# Substitutions in a nanobody directed at copper resistance protein C

Target, copper resistance protein C from Pseudomonadota: MKKTAISRGVLALIATGTMVFSQLALAHAHLASSVPAANAAVTPAPQHITLSFTEDVEAAFSGVDVMNAQHKAVGEKARLDGKQHDRLRVDFAQPLTQGAYQVNWHVLSVDGHKTHGSYTFTVK

Starting nanobody, numbered sequentially along the chain: QVKLEESGGGLVQAGRSLRLSCAASEHLSSLEAMGWFRQAPGKERESVAVIVLSDGSTSYADSVKGRFTISRDNAKKTLYLQMNSLKPEDTAVYYCAAVSKRNRALLSWGQGTQVTVSS

The predicted pose of the binder on its target:
Amino acid sequence: MKKTAISRGVLALIATGTMVFSQLALAHAHLASSVPAANAAVTPAPQHITLSFTEDVEAAFSGVDVMNAQHKAVGEKARLDGKQHDRLRVDFAQPLTQGAYQVNWHVLSVDGHKTHGSYTFTVK
Amino acid sequence: QVKLEESGGGLVQAGRSLRLSCAASEHLSSLEAMGWFRQAPGKERESVAVIVLSDGSTSYADSVKGRFTISRDNAKKTLYLQMNSLKPEDTAVYYCAAVSKRNRALLSWGQGTQVTVSS
């Protein structure tokens, strides 16, 4: 009840945010979360990362590139994280060094649509 | 970019079988994975079957497990989908897809082949 009586100004901001969120919630896979989280600074260096998507993806048609601060690729080929078809995992064969990492992802959802995005995390 | 050409679609009775073919313009060794997708009228496209070409591992949608088999013939540069025990719900345009080994973002689609299953 009170939430429906929110002021016009606040409602306008919520409506703008809702419309952006609604467009992001339309079909196609989008990054829902990651471990480490986007923009996180973590210790110790993770031995793997996970990316969770808003719907199932085809790992064989998808990829995750992890770049260190020297723009060199690290990490093994992304694969499904267990039996969860909406989650990709990248293992690191060598310990990650201190610094910033850029994660670039591209996925093919099971509905046949491609999406892409990127985020960063830091190892302290 | 690999070009893909599907064939083998048509009108078939429920309970019968059909084999789809997808001819690739290059050797399958240059590809990481291939698969079949389908789009029924009024529905979103969906994954049907996928094969990882390096190790031959396969995966299937639950709705087709036990009825459909994905396979390949490297000499003919061809991907197959054997569709047994067809149901009216399998009626769709079937698309072949492939992703390059060198560039995993380079996804190619065929133009599709119609499969219509009548009761």
């Amino acid at each position: 009840m009170k939430k429906t009586a929110i002021s016009r100004g606040v409602l306008a901001l919520i409506a703008t945010g809702t419309m952006v969120f609604s467009q992001l919630a339309l079909a196609h896979a989008h990054l829902a979360s990651s471990v480490p989280a986007a923009n996180a600074a973590v210790t110790p260096a993770p031995q793997h990362i996970t990316l969770s998507f808003t719907e199932d993806v085809e790992a064989a048609f998808s990829g995750v590139d992890v770049m260190n601060a020297q723009h060199k690729a690290v990490g093994e080929k992304a694969r499904l994280d267990g039996k969860q078809h909406d989650r990709l995992r990248v293992d690191f064969a060598q310990p990650l060094t201190q610094g910033a990492y850029q994660v670039n992802w591209h996925v093919l959802s099971v509905d046949g649509h491609k999406t892409h995005g990127s985020y960063t995390f830091t190892v302290k | 970019q690999v070009k893909l050409e599907e064939s083998g679609g048509g009108l078939v009775q429920a309970g019968r079988s059909l084999r789809l073919s997808c001819a690739a313009s290059e050797h399958l060794s240059s590809l990481e994975a291939m698969g079949w997708f389908r789009q029924a009228p009024g529905k979103e496209r969906e994954s049907v079957a996928v094969i990882v070409l390096s190790d031959g591992s396969t995966s299937y949608a639950d709705s087709v497990k036990g009825r459909f088999t994905i396979s390949r013939d490297n000499a003919k540069k061809t991907l197959y989908l054997q569709m047994n025990s067809l149901k009216p719900e399998d009626t769709a345009v079937y698309y072949c897809a492939a992703v390059s080994k060198r560039n995993r973002a380079l996804l190619s689609w065929g133009q599709g082949t119609q499969v219509t299953v009548s009761s």

All structures and effects on binding were computed rather than measured.

## CDR1 and CDR3 near target F61

Carrying A33D, the binder formed a far weaker predicted interaction than the starting design. A33, in CDR1, had packed against target A60 and F61, whereas the variant could not be placed reliably. A charged carboxylate was probably ill suited to this close, nonpolar contact.

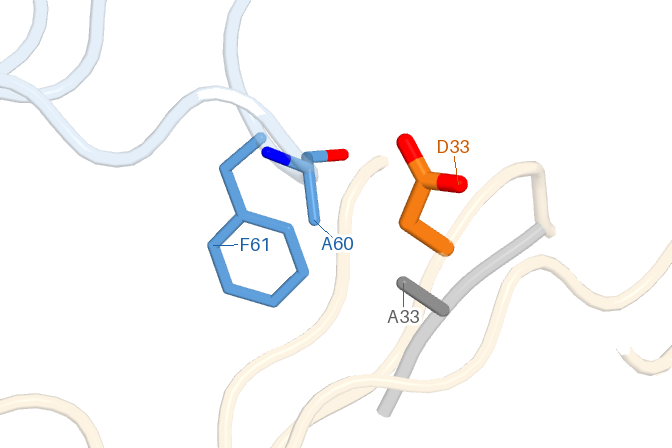
A33D is shown with target A60 and F61, with the old side chain in gray, the new one in orange and target residues in blue. Each close-up shows one of several predicted models, with close polar atoms joined by dashes; the discussion ignores those that don't recur across predictions.

Computationally, the A97V candidate bound more favorably than the starting design, and it became the working design. Both side chains at this CDR3 position packed against target F61, and the larger valine may have filled the space beside the ring better. In the framework, binder F37 gained contact with target V110, while binder W109 lost contact with target G112.

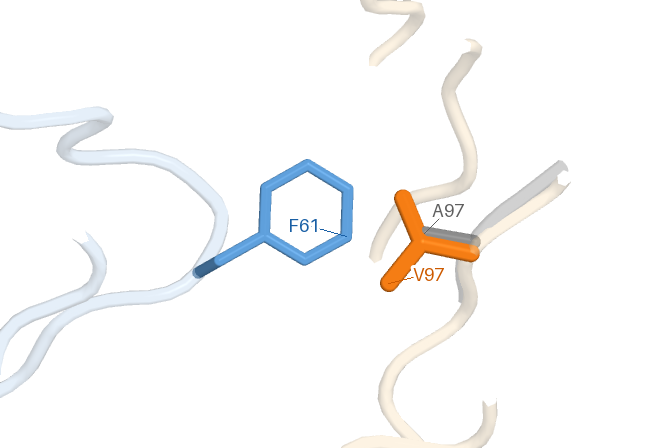
A97V is shown with target F61.

Modeling suggested that E32D, V99L and R104P together lowered affinity. Shortening binder E32 removed its salt bridge to target K77, while L99 still packed on target F61. Binder P104 gave up the arginine's hydrogen bond to the target S62 backbone and its like-charge contact with K77. It formed a backbone hydrogen bond to target K114 as binder A105 lost one. The missing salt bridge was a plausible cause, but was not tested alone.

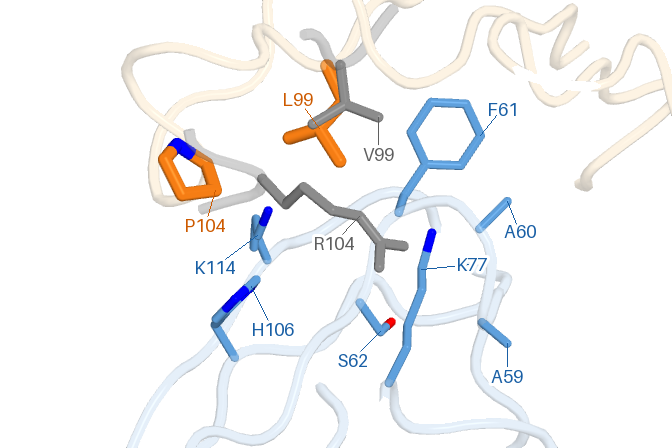
R104P and V99L are shown with target residues including F61, S62, K77 and K114.

For A33L, V97A and A98Y, the predicted outcome was a large loss of affinity, with no dependable binding geometry. Binder residues 33 and 97 had both packed on target F61, and A98 had grazed it. Crowding by leucine or tyrosine could have compounded the removal of the favorable valine.

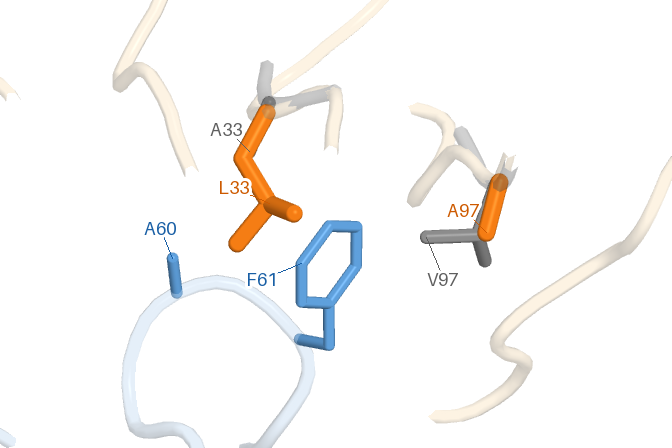
A33L and V97A are shown with target A60 and F61, with the variant laid onto the earlier design's pose.

The combination of E32K, V52P and V97A was predicted to impair binding severely, and its placement was uncertain. Lysine replaced the binder's acidic partner for target K77 with a like charge. Proline may have distorted CDR2 where V52 had lightly touched target A60, and alanine again reduced the side chain against target F61.

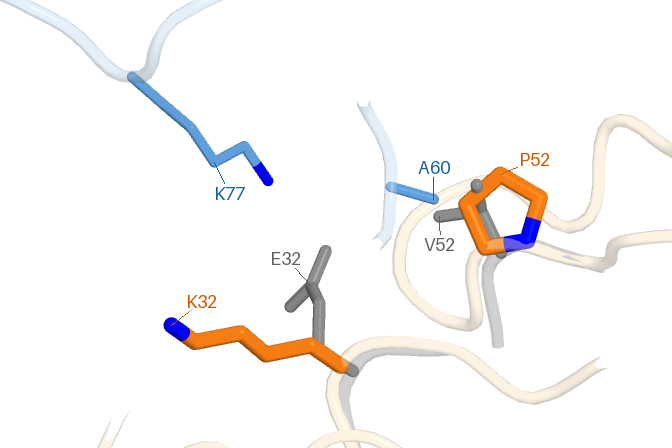
E32K and V52P are shown with target A60 and K77, with the variant laid onto the earlier design's pose.

## CDR3 and CDR2 along target A60, F61 and K114

With V99E, predicted binding deteriorated relative to the working design. The glutamate still packed on target F61 and added a salt bridge to target K114. Binder V50 gained contact with target A60 and binder R104 a backbone hydrogen bond to K114, but binder F37 and S47 both lost packing on target V110. In this background, the new pairing apparently did not offset the lost packing or the cost of a charge beside the ring.

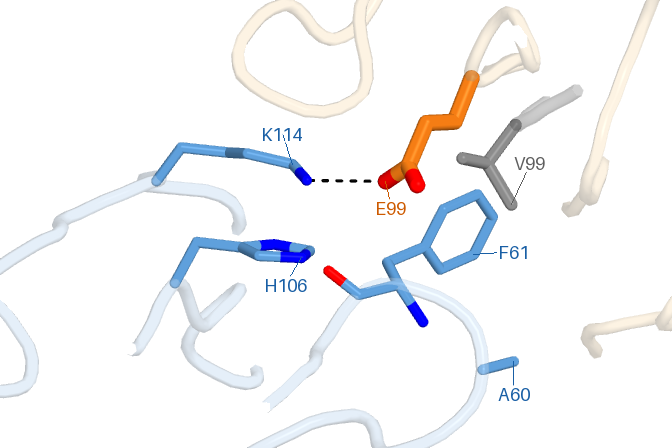
V99E is shown with target A60, F61, H106 and K114.

Carrying A33G, V50I and V97T, the binder formed a much weaker predicted interaction and had no well-defined position. All three original residues had packed on target F61. The substitutions removed a methyl group, added bulk and introduced a hydroxyl, respectively, and any of these could have disturbed the fit.

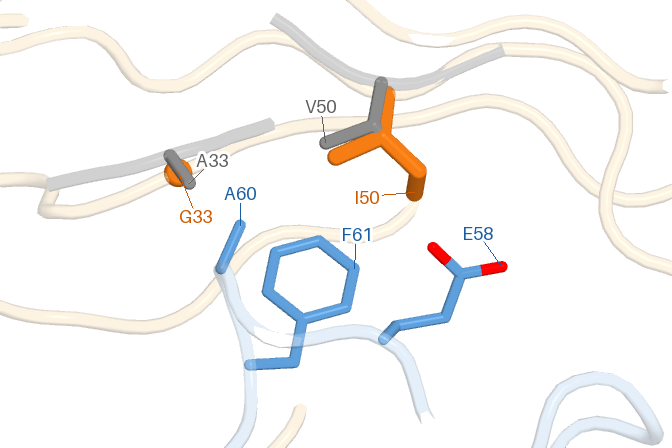
V50I and A33G are shown with target E58, A60 and F61.

Computationally, the candidate with V99D, R104Y and L106N bound far less favorably than the working design. Binder D99 stayed against target F61 without forming a salt bridge. Binder Y104 packed on target H106 in place of the arginine's contacts with S62 and K77, and binder N106 lost the leucine's marginal contact with target K114. An unpaired charge beside the ring may have contributed.

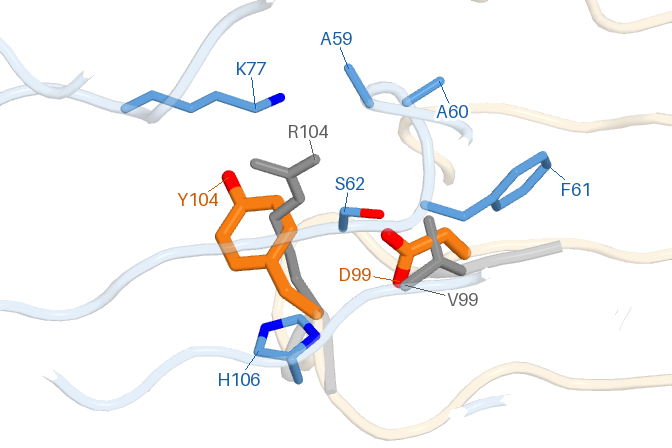
R104Y and V99D are shown with target residues including F61, S62, K77 and H106.

Modeling suggested that, upon L106E, the binder roughly retained its affinity, and the substitution was not adopted. Both leucine and glutamate only brushed target K114, consistent with a peripheral position where the acid formed no salt bridge.

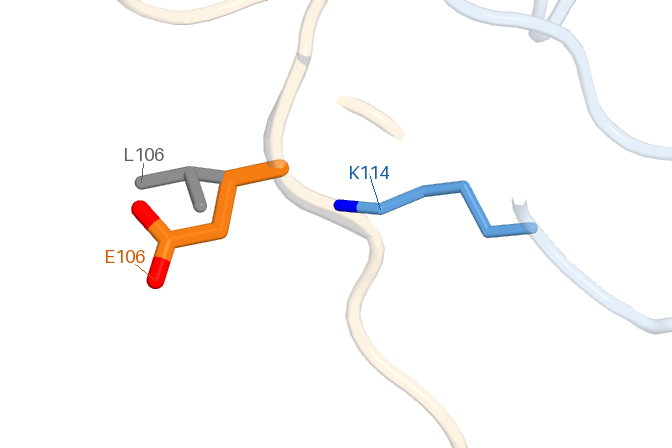
L106E is shown with target K114.

For V99E, R104P and L106E, the predicted outcome was a large loss of affinity, and no reliable complex emerged. V99E had been unfavorable alone and L106E about neutral. Proline may have added to the loss by constraining CDR3 and removing the arginine's hydrogen bond to target S62.

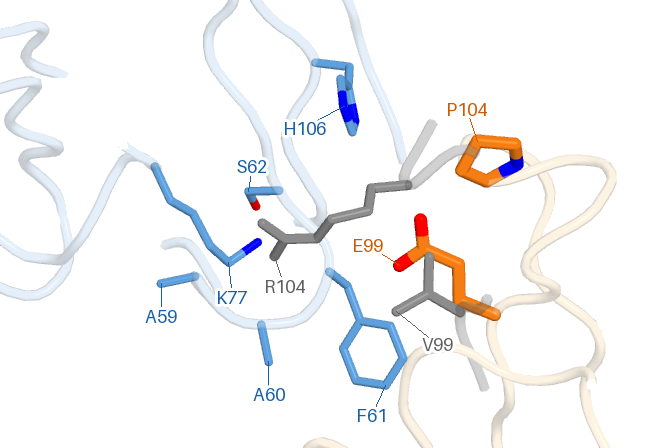
R104P and V99E are shown with target residues including F61, S62, K77 and H106.

Together, V52T, V99E and L107D were predicted to improve binding, and this candidate became the working design. Binder D107 gave up the leucine's packing on target F61 and L108 but formed a salt bridge to target K114. Binder E99 also paired with K114, hydrogen-bonded to target H106 and remained against F61, while binder T52 only grazed target A60 and K77.

Elsewhere, binder F37 gained contact with target D111, and binder R45 hydrogen-bonded to the backbone of D111 and G112. Binder A105 lost its packing on target H106 and its backbone bond to K114. Since V99E alone had been unfavorable, the gain appeared to require at least one accompanying substitution, plausibly L107D.

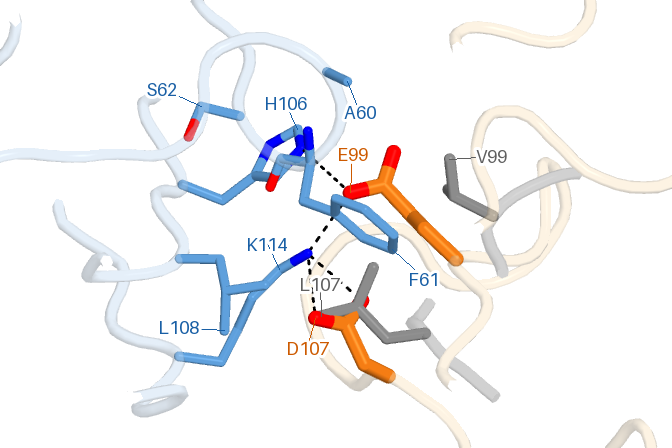
L107D and V99E are shown with target residues including F61, H106, L108 and K114.

With A105V, predicted binding improved, and the substitution was carried forward. The alanine had by then made only glancing contact with target H106, K114 and H116. Valine packed against H116, suggesting that its extra methyl groups closed a gap beside the imidazole ring.

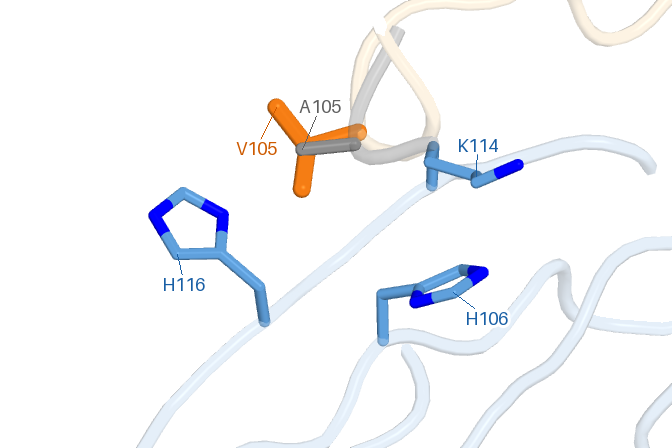
A105V is shown with target H106, K114 and H116.

Carrying T52G, E99M and L106E, the binder formed a stronger predicted interaction, and all three substitutions were kept. Binder M99 packed on target F61 without the glutamate's bonds to H106 and K114. Binder G52 scarcely touched target A60, and binder residue 106 had no stable contact before or after. Binder S47 regained packing on target V110, while binder V50 lost it on A60. A nonpolar residue may have suited F61 better with binder D107 already paired to K114, although no candidate isolated this effect.

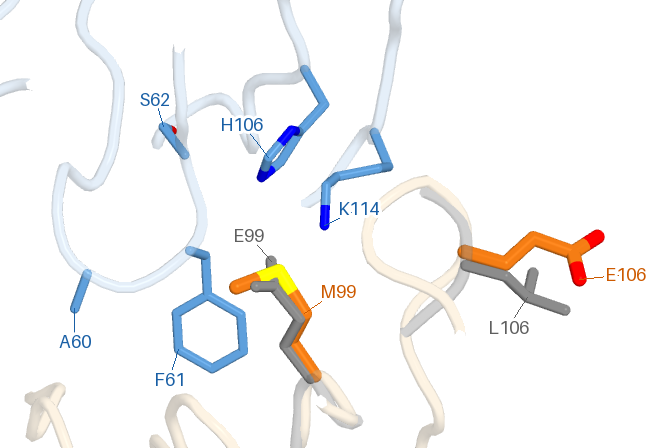
E99M and L106E are shown with target residues including F61, H106 and K114.

## The CDR1 and CDR2 strands facing target E58 to F61

Computationally, the G35I candidate bound far less favorably than the working design and could not be positioned with confidence. Binder G35 had only just touched target F61. A branched side chain probably intruded on space needed by the ring or by neighboring binder residues.

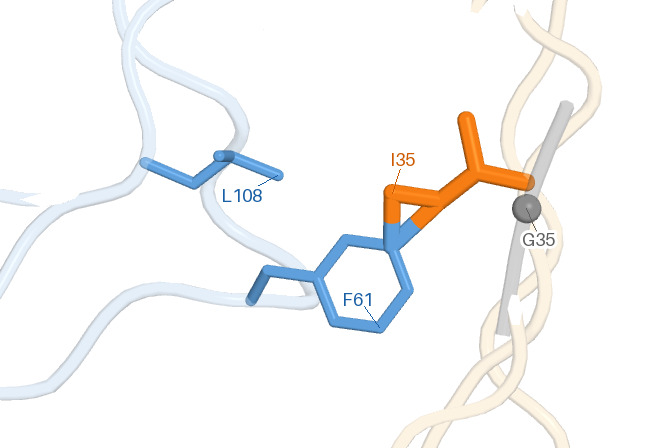
G35I is shown with target F61 and L108.

Modeling suggested that G35E, I51L and S59A together sharply reduced affinity, leaving the binding geometry unresolved. The original residues had made only slight contact with target F61, A60 and E58, respectively. Crowding at binder position 35 would fit both this result and the previous one, although the CDR2 substitutions may also have contributed.

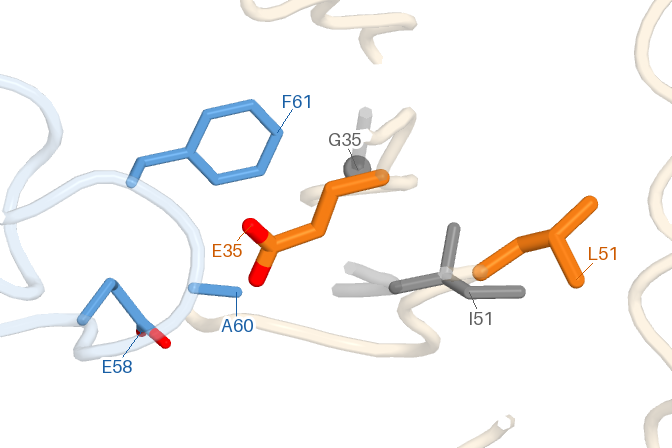
G35E and I51L are shown with target E58, A60 and F61.

## The interface as a whole

The best design differed from the start by V52G, A97V, V99M, A105V, L106E and L107D. It was predicted to bind far better, through a confidently modeled interface.

Final sequence: QVKLEESGGGLVQAGRSLRLSCAASEHLSSLEAMGWFRQAPGKERESVAVIGLSDGSTSYADSVKGRFTISRDNAKKTLYLQMNSLKPEDTAVYYCVAMSKRNRVEDSWGQGTQVTVSS

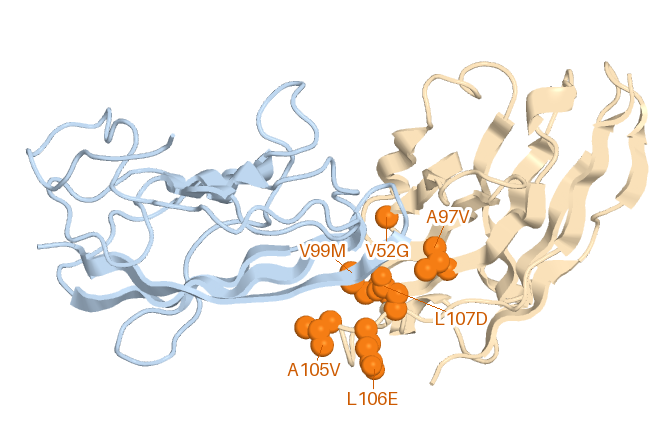
The final complex is shown with the target in pale blue, the binder in pale orange and side chains that differ from the start as orange spheres.

The predictions favored a close, largely nonpolar fit around target F61, supplied by binder A33, V50, V97 and M99, with G35 apparently leaving room. On either side, they favored acidic partners for the target's lysines, with binder E32 at K77 and D107 at K114. Valine was preferred to alanine at binder position 105, against target H116.

Framework residues, which were never varied, also carried the modeled interface. Binder F37 packed on target L108 and V110 through G112, and binder S47 hydrogen-bonded to target E58 and the V110 backbone. In CDR3, binder R104 ended up against target H106, with a backbone hydrogen bond to K114.

The predictions argued against aspartate at binder position 33, bulk at 35 and an acid introduced alone at 99. Replacing E32 or R104 also appeared unfavorable, though only in combination with other changes, whereas positions 52 and 106 made little contact and seemed more permissive.